# A nanobody against a DUF6881 protein

A phenylalanine flanked by acidic residues sits on a loop of the target, a DUF6881 domain-containing protein from Actinomycetes. The starting nanobody gathers its CDR2 around this aromatic side chain, while CDR3 lies across neighbouring strands and loops.

Target: MKYIKVLWKHDFENEPVLIYSEIGDDGYESRKVEVYRDGRHDFADEGGSSSGSTVLGEKPVPDLQSIADQGEFSPELIDLEEFERVWSRAHR

Starting nanobody: QLQLVESGGGLVQAGGSMRLSCAASRNVSNFEMGWHRQAPGKQRELVAKIIGGDAYYADSVKGRFTISRDNTKNTVYLQMNSLKVEDTAVYYCAAFDKDDLTTYWGQGTQVTVSS

Computed backbone of the complex, before any changes:
Amino acid sequence: MKYIKVLWKHDFENEPVLIYSEIGDDGYESRKVEVYRDGRHDFADEGGSSSGSTVLGEKPVPDLQSIADQGEFSPELIDLEEFERVWSRAHR
Amino acid sequence: QLQLVESGGGLVQAGGSMRLSCAASRNVSNFEMGWHRQAPGKQRELVAKIIGGDAYYADSVKGRFTISRDNTKNTVYLQMNSLKVEDTAVYYCAAFDKDDLTTYWGQGTQVTVSS
């Protein structure tokens, strides 16, 4: 399992600014949280549970360099503890 | 698989106008679409991007360039007015799928602004 956090730098009102992903050993997302500018947390998981418009990706997550190539994205590795805090917040 | 094909580039005199088109091979209505450019010897830079009805422009083109999209044709446009020599570059269409965290790129179209 890997965990990543992607900061998406933009001025759009209705798009997430942070994207958190739990990534399995096969490279696919198993859980996701999207955090919006107003503080809303939306989630999705493999079991088909979700909130808002959040969905899991249908392709392996690209490596961090590929995500960063546009310059408006700042990806980083995070640990399980940081992911679980955000996951818990999305279910409040 | 998504393919992007740019068209509309070419040679134009300074002060002139040009419209670029980017045709997508499938529905991209939920994607962030954008135009980037790369001048010789420089890094690729964002020119404009659009998601839903919201658009963003680099300061160097604000007021001169307009991005728009036609979802019925899976096409995004860049209207370029008051062109300057420094706008000379290869212009690339980009599509970002935030659900897959994947960016797709076109092959680029050359825009050359002569004085």

All structures and rankings here are predictions, and none has been checked by experiment. Residues are numbered sequentially along each chain, without an antibody numbering scheme, which makes the target's loop phenylalanine F12.

## CDR3 and CDR1 at the target surface

The first variant, T102Y in CDR3, ranks level with the start. Threonine only grazes target P62, and tyrosine merely brushes P62 and Q70. The larger side chain finds no substantial contact, and the start remains the running best.

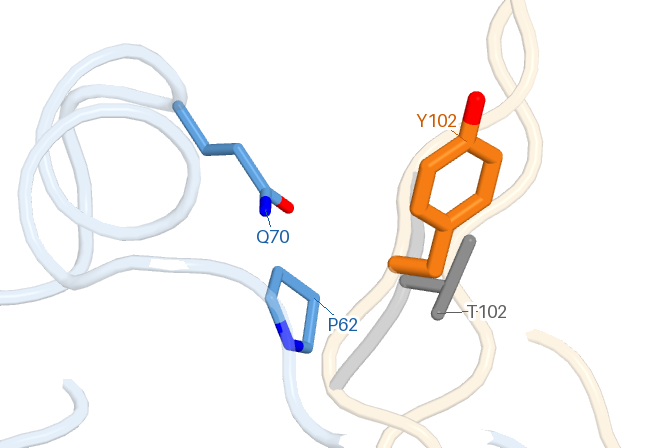
T102Y beside target P62 and Q70, with the old side chain gray, the new one orange and target residues blue. Here and below, any dashes link polar atoms that lie close in one sampled model; the text goes by what most predictions agree on, which may be fewer bonds.

K98H, also in CDR3, ranks worse. Lysine lies against target W8 and P16 and forms a salt bridge with E34, whereas histidine cannot be placed reliably. A shorter, mostly neutral ring probably cannot replace a long chain with a charged tip, so lysine stays.

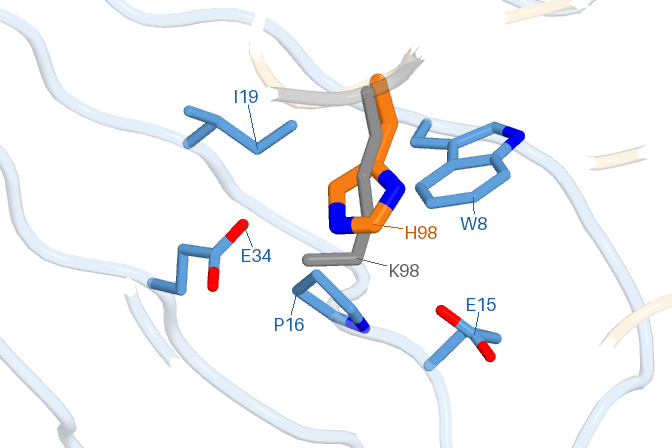
K98H with target W8, E15, P16, I19 and E34.

In CDR1, E32V leaves the ranking essentially unchanged. The binder's glutamate sits near the like charge of target E72, while valine rests against W8 and F12. The contacts do not explain why this attractive trade earns nothing, and it is not kept.

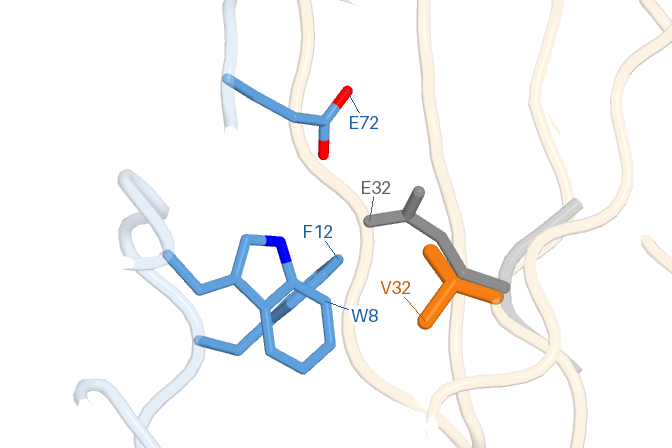
E32V with target W8, F12 and E72.

## CDR2 and the F12 loop

Y56K comes out ahead in the prediction and becomes the running best. Tyrosine scarcely reaches target D11, but lysine settles against both D11 and F12. Closer packing on the loop is the likely benefit, and a positive charge may also suit these acidic surroundings.

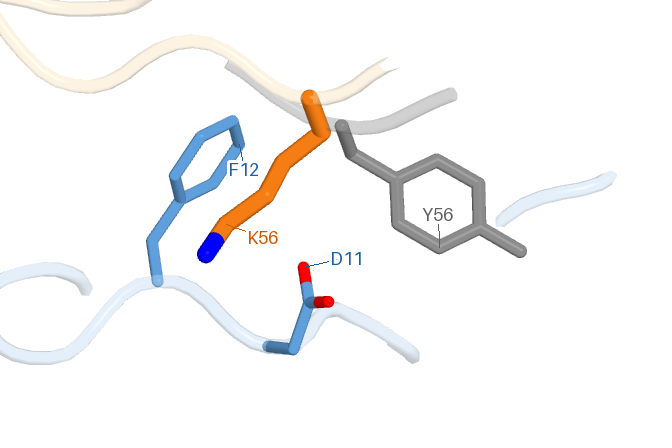
Y56K beside target D11 and F12.

A further swap there, K56H, has a neutral predicted effect. Histidine keeps the packing against target D11 and F12, and binder D99 gains a backbone-to-backbone hydrogen bond with target G57. The tie suggests that fitting the loop matters more than carrying a full charge. Lysine is retained.

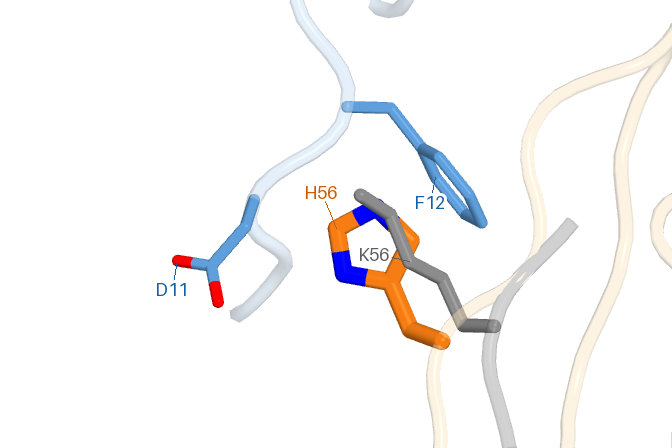
K56H beside target D11 and F12.

## The CDR3 footprint and its flanks

L101F is predicted to stabilize the complex and is carried forward. Leucine packs against target I67, whereas phenylalanine also reaches V6, I19, V61, P62 and F73. The backbone hydrogen bond to target Q70 persists, and binder T102 gains one too. The broad ring appears to fill a hydrophobic pocket that leucine only partly occupies.

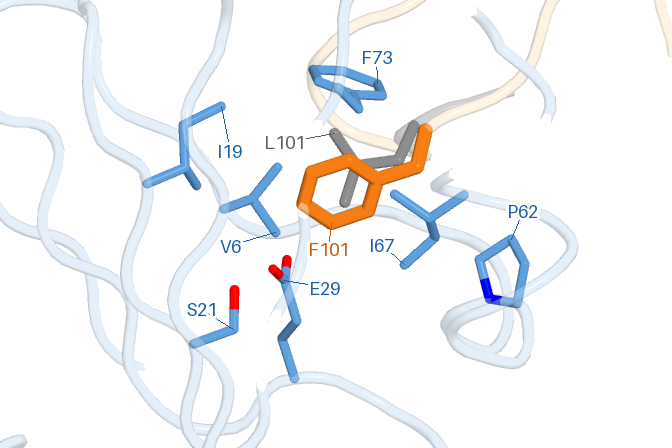
L101F among target V6, I19, P62, I67 and F73.

T103N comes out behind and is dropped. Threonine hydrogen-bonds to target Q70 through both its backbone and its side chain. Asparagine touches Q70 and keeps a side-chain bond but loses the backbone one, which suggests that polarity alone is not enough here.

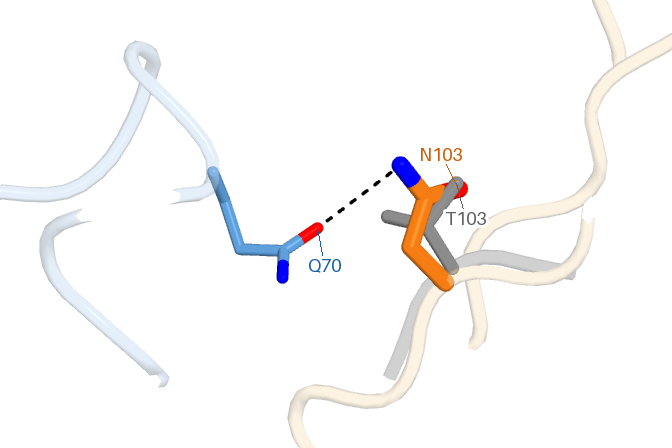
T103N beside target Q70.

For D99N, the predicted effect is negative. Aspartate, though close to the like charge of target E34, rests on V55 and bonds through its backbone to target K32. Asparagine makes only glancing contacts, and binder T102 loses its backbone bond to target Q70. Removing the charge apparently fails to repay the looser fit, so aspartate stays.

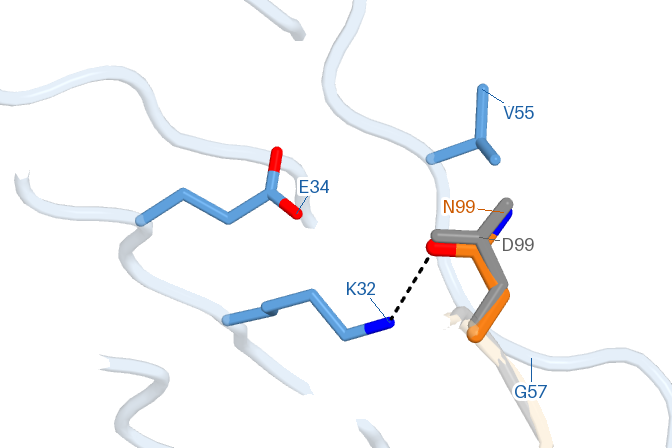
D99N with target K32, E34, V55 and G57.

Back in CDR1, E32M ranks worse and is set aside. In the running best, glutamate now touches target F12, and methionine touches both F12 and W8. Elsewhere, binder D99 trades its backbone bond to target K32 for a salt bridge, binder F101 loses target V61, and binder T102 loses its bond to target Q70. These shifts in CDR3 may outweigh the added packing.

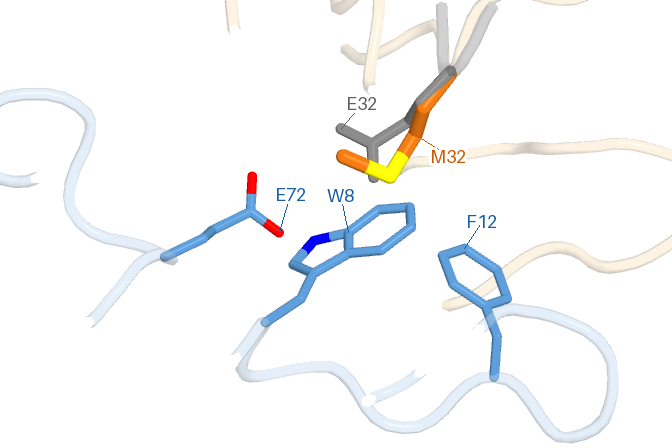
E32M with target W8, F12 and E72.

The CDR2 swap D54E ranks about the same as the running best. Both acids lie against target F12. The longer glutamate also touches E13 and bonds to its backbone, while binder K56 gains a bond to the backbone of target D11. The extra contacts bring no evident advantage, and aspartate remains.

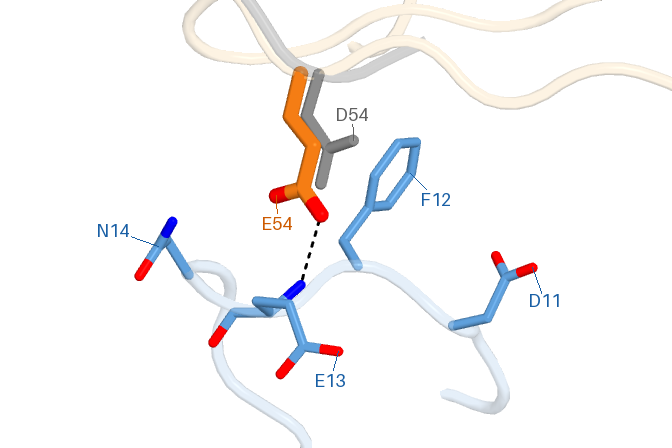
D54E along target D11, F12, E13 and N14.

## Around target P62 and Q70

T103D is predicted to destabilize the complex severely. Aspartate still touches target Q70 but makes neither of threonine's hydrogen bonds. Binder T102 also loses its bond to Q70, and binder F96 parts from target W8, although binder D100 gains contact with target G57. The lost bonding is a plausible cause, and threonine stays.

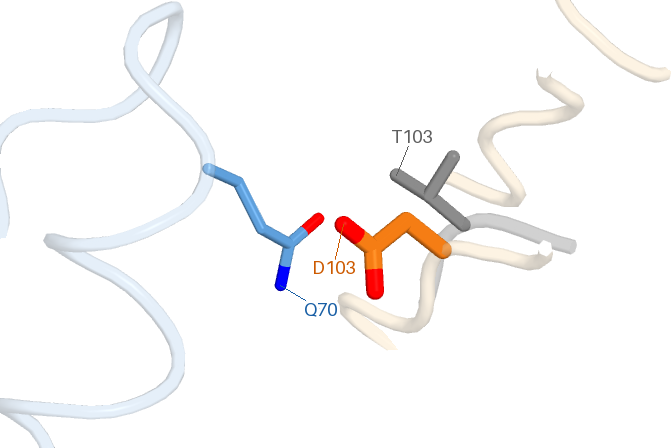
T103D beside target Q70.

Next door, T102R ranks better and joins the running best. Arginine preserves threonine's backbone bond to target Q70, extends along K59 and P62, and hydrogen-bonds to the backbone of P60. Binder F96 also gains contact with target E72. A long, flexible hydrogen-bond donor seems to reach a backbone oxygen that threonine and tyrosine miss.

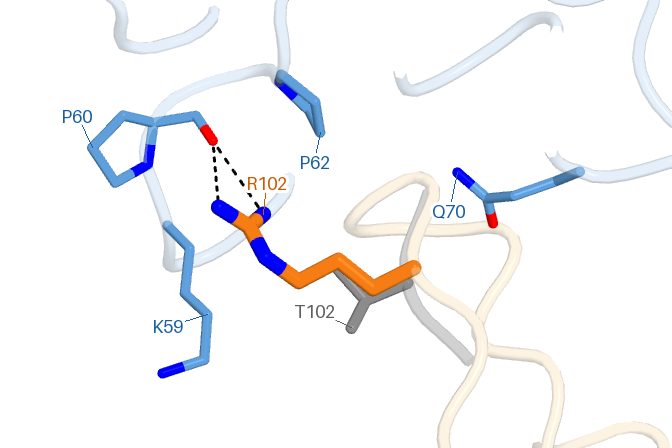
T102R with target K59, P60, P62 and Q70.

## Target E72, F73 and their surroundings

The charge reversal E32K comes out behind in the prediction. The new lysine keeps contact with target F12 and replaces the like-charge pairing with target E72 by a salt bridge. However, binder K49 loses its own bridge to E72, so the swap may simply displace an existing partner. Glutamate is kept.

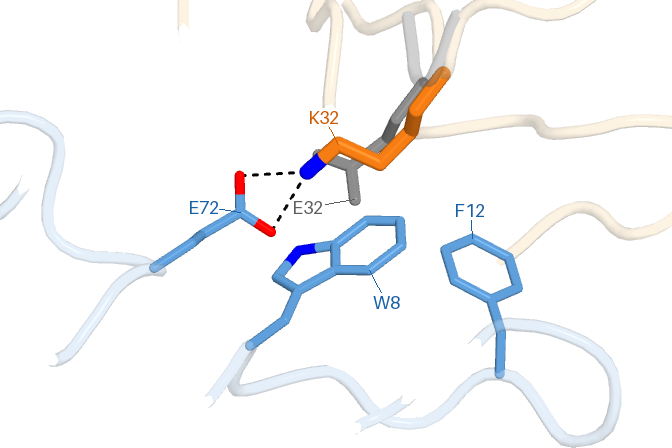
E32K with target W8, F12 and E72.

T103Y ranks far worse and is discarded. Tyrosine lies against target Q70 and bonds to E72, but gives up threonine's hydrogen bonds to Q70. Binder K49 loses a salt bridge with target D11, and binder F96 and F101 lose target E72 and F73, respectively. The bulky ring probably unsettles the interface beyond its own position.

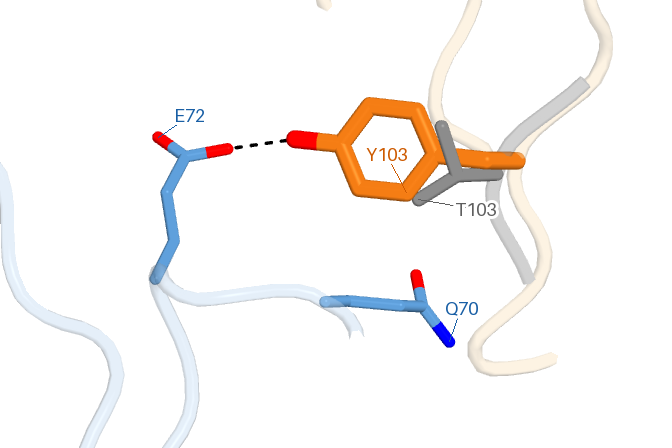
T103Y beside target Q70 and E72.

F96I, in CDR3, has a positive predicted effect and is carried forward. Phenylalanine touches target W8, E72 and F73, while isoleucine keeps only E72 and F73. Binder R102 also loses its backbone bond to target Q70. The smaller side chain may fit more easily, but the contacts do not explain the gain.

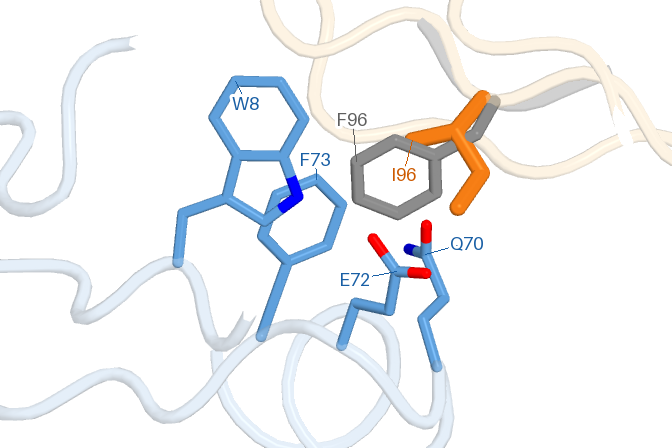
F96I with target W8, Q70, E72 and F73.

With E32D, the design ranks worse. The shorter acid remains near target E72 and touches W8 in place of F12, while binder K49 loses its salt bridge with target D11. Since the charge is unchanged, side-chain length probably matters, and glutamate stays.

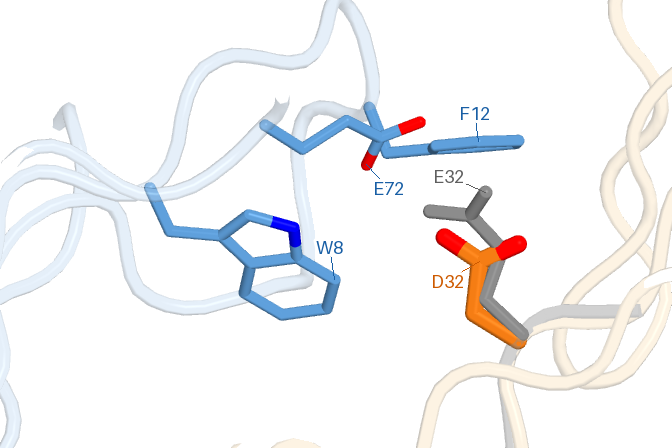
E32D with target W8, F12 and E72.

R102W is predicted to destabilize the complex, so arginine remains. Tryptophan rests on target P62 and Q70 but lacks arginine's contact with K59 and its bond to P60. Binder F101 loses target P62 and its backbone bond to Q70, and binder T103 no longer packs against Q70. As with tyrosine, aromatic bulk seems no substitute for arginine's reach.

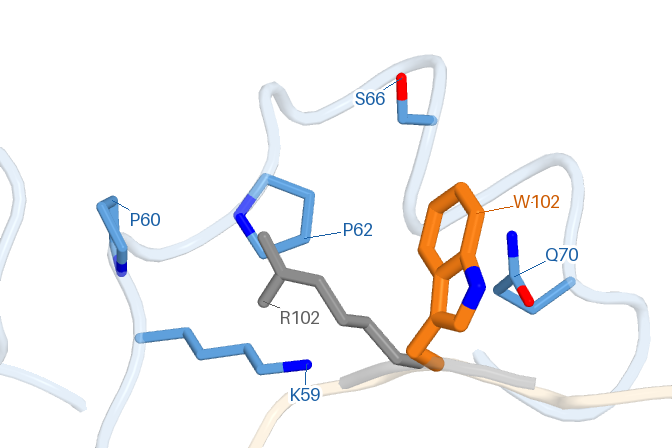
R102W with target K59, P60, P62, S66 and Q70.

## The whole interface

The best design overall carries Y56K/F96I/L101F/T102R. It ranks far better than the start, and its interface is predicted with confidence.

Final nanobody: QLQLVESGGGLVQAGGSMRLSCAASRNVSNFEMGWHRQAPGKQRELVAKIIGGDAKYADSVKGRFTISRDNTKNTVYLQMNSLKVEDTAVYYCAAIDKDDFRTYWGQGTQVTVSS

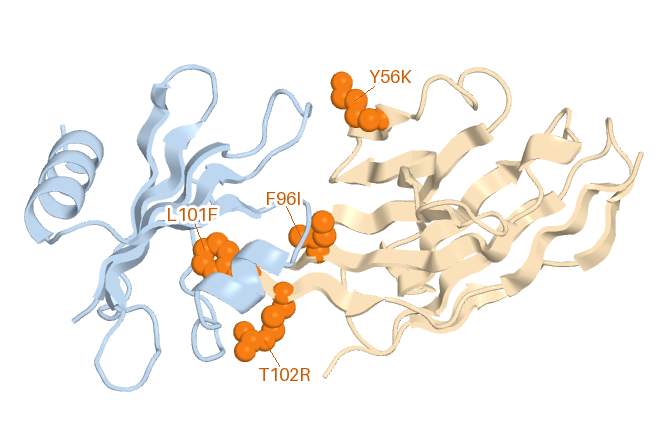
The final complex, with the target pale blue, the binder pale orange and the side chains that differ from the start as orange spheres.

The predictions favor a binder whose CDR3 combines hydrophobic packing with well-placed polar groups. Phenylalanine suits position 101, in the pocket around target I19, I67 and F73, while isoleucine is preferred to phenylalanine at 96. Arginine at 102 reaches the backbone of target P60, and threonine at 103 bonds to target Q70. Lysine at 98 pairs with target E34, and aspartate at 99 sits against target K32 and V55. In CDR2, either lysine or histidine at 56 fits the target's F12 loop, and either acid serves at 54. Binder K49 bridges to target D11 and E72, though no variant tests it directly.

The predictions most strongly disfavor aspartate or tyrosine at binder position 103, and they also count against asparagine at 99 or 103, histidine at 98 and tryptophan at 102. At binder position 32, valine is tolerated, but methionine, lysine and aspartate all fall behind glutamate. On this target, a nearby like charge is not sufficient reason to replace a residue, and each new contact should be weighed against what the rest of the interface loses.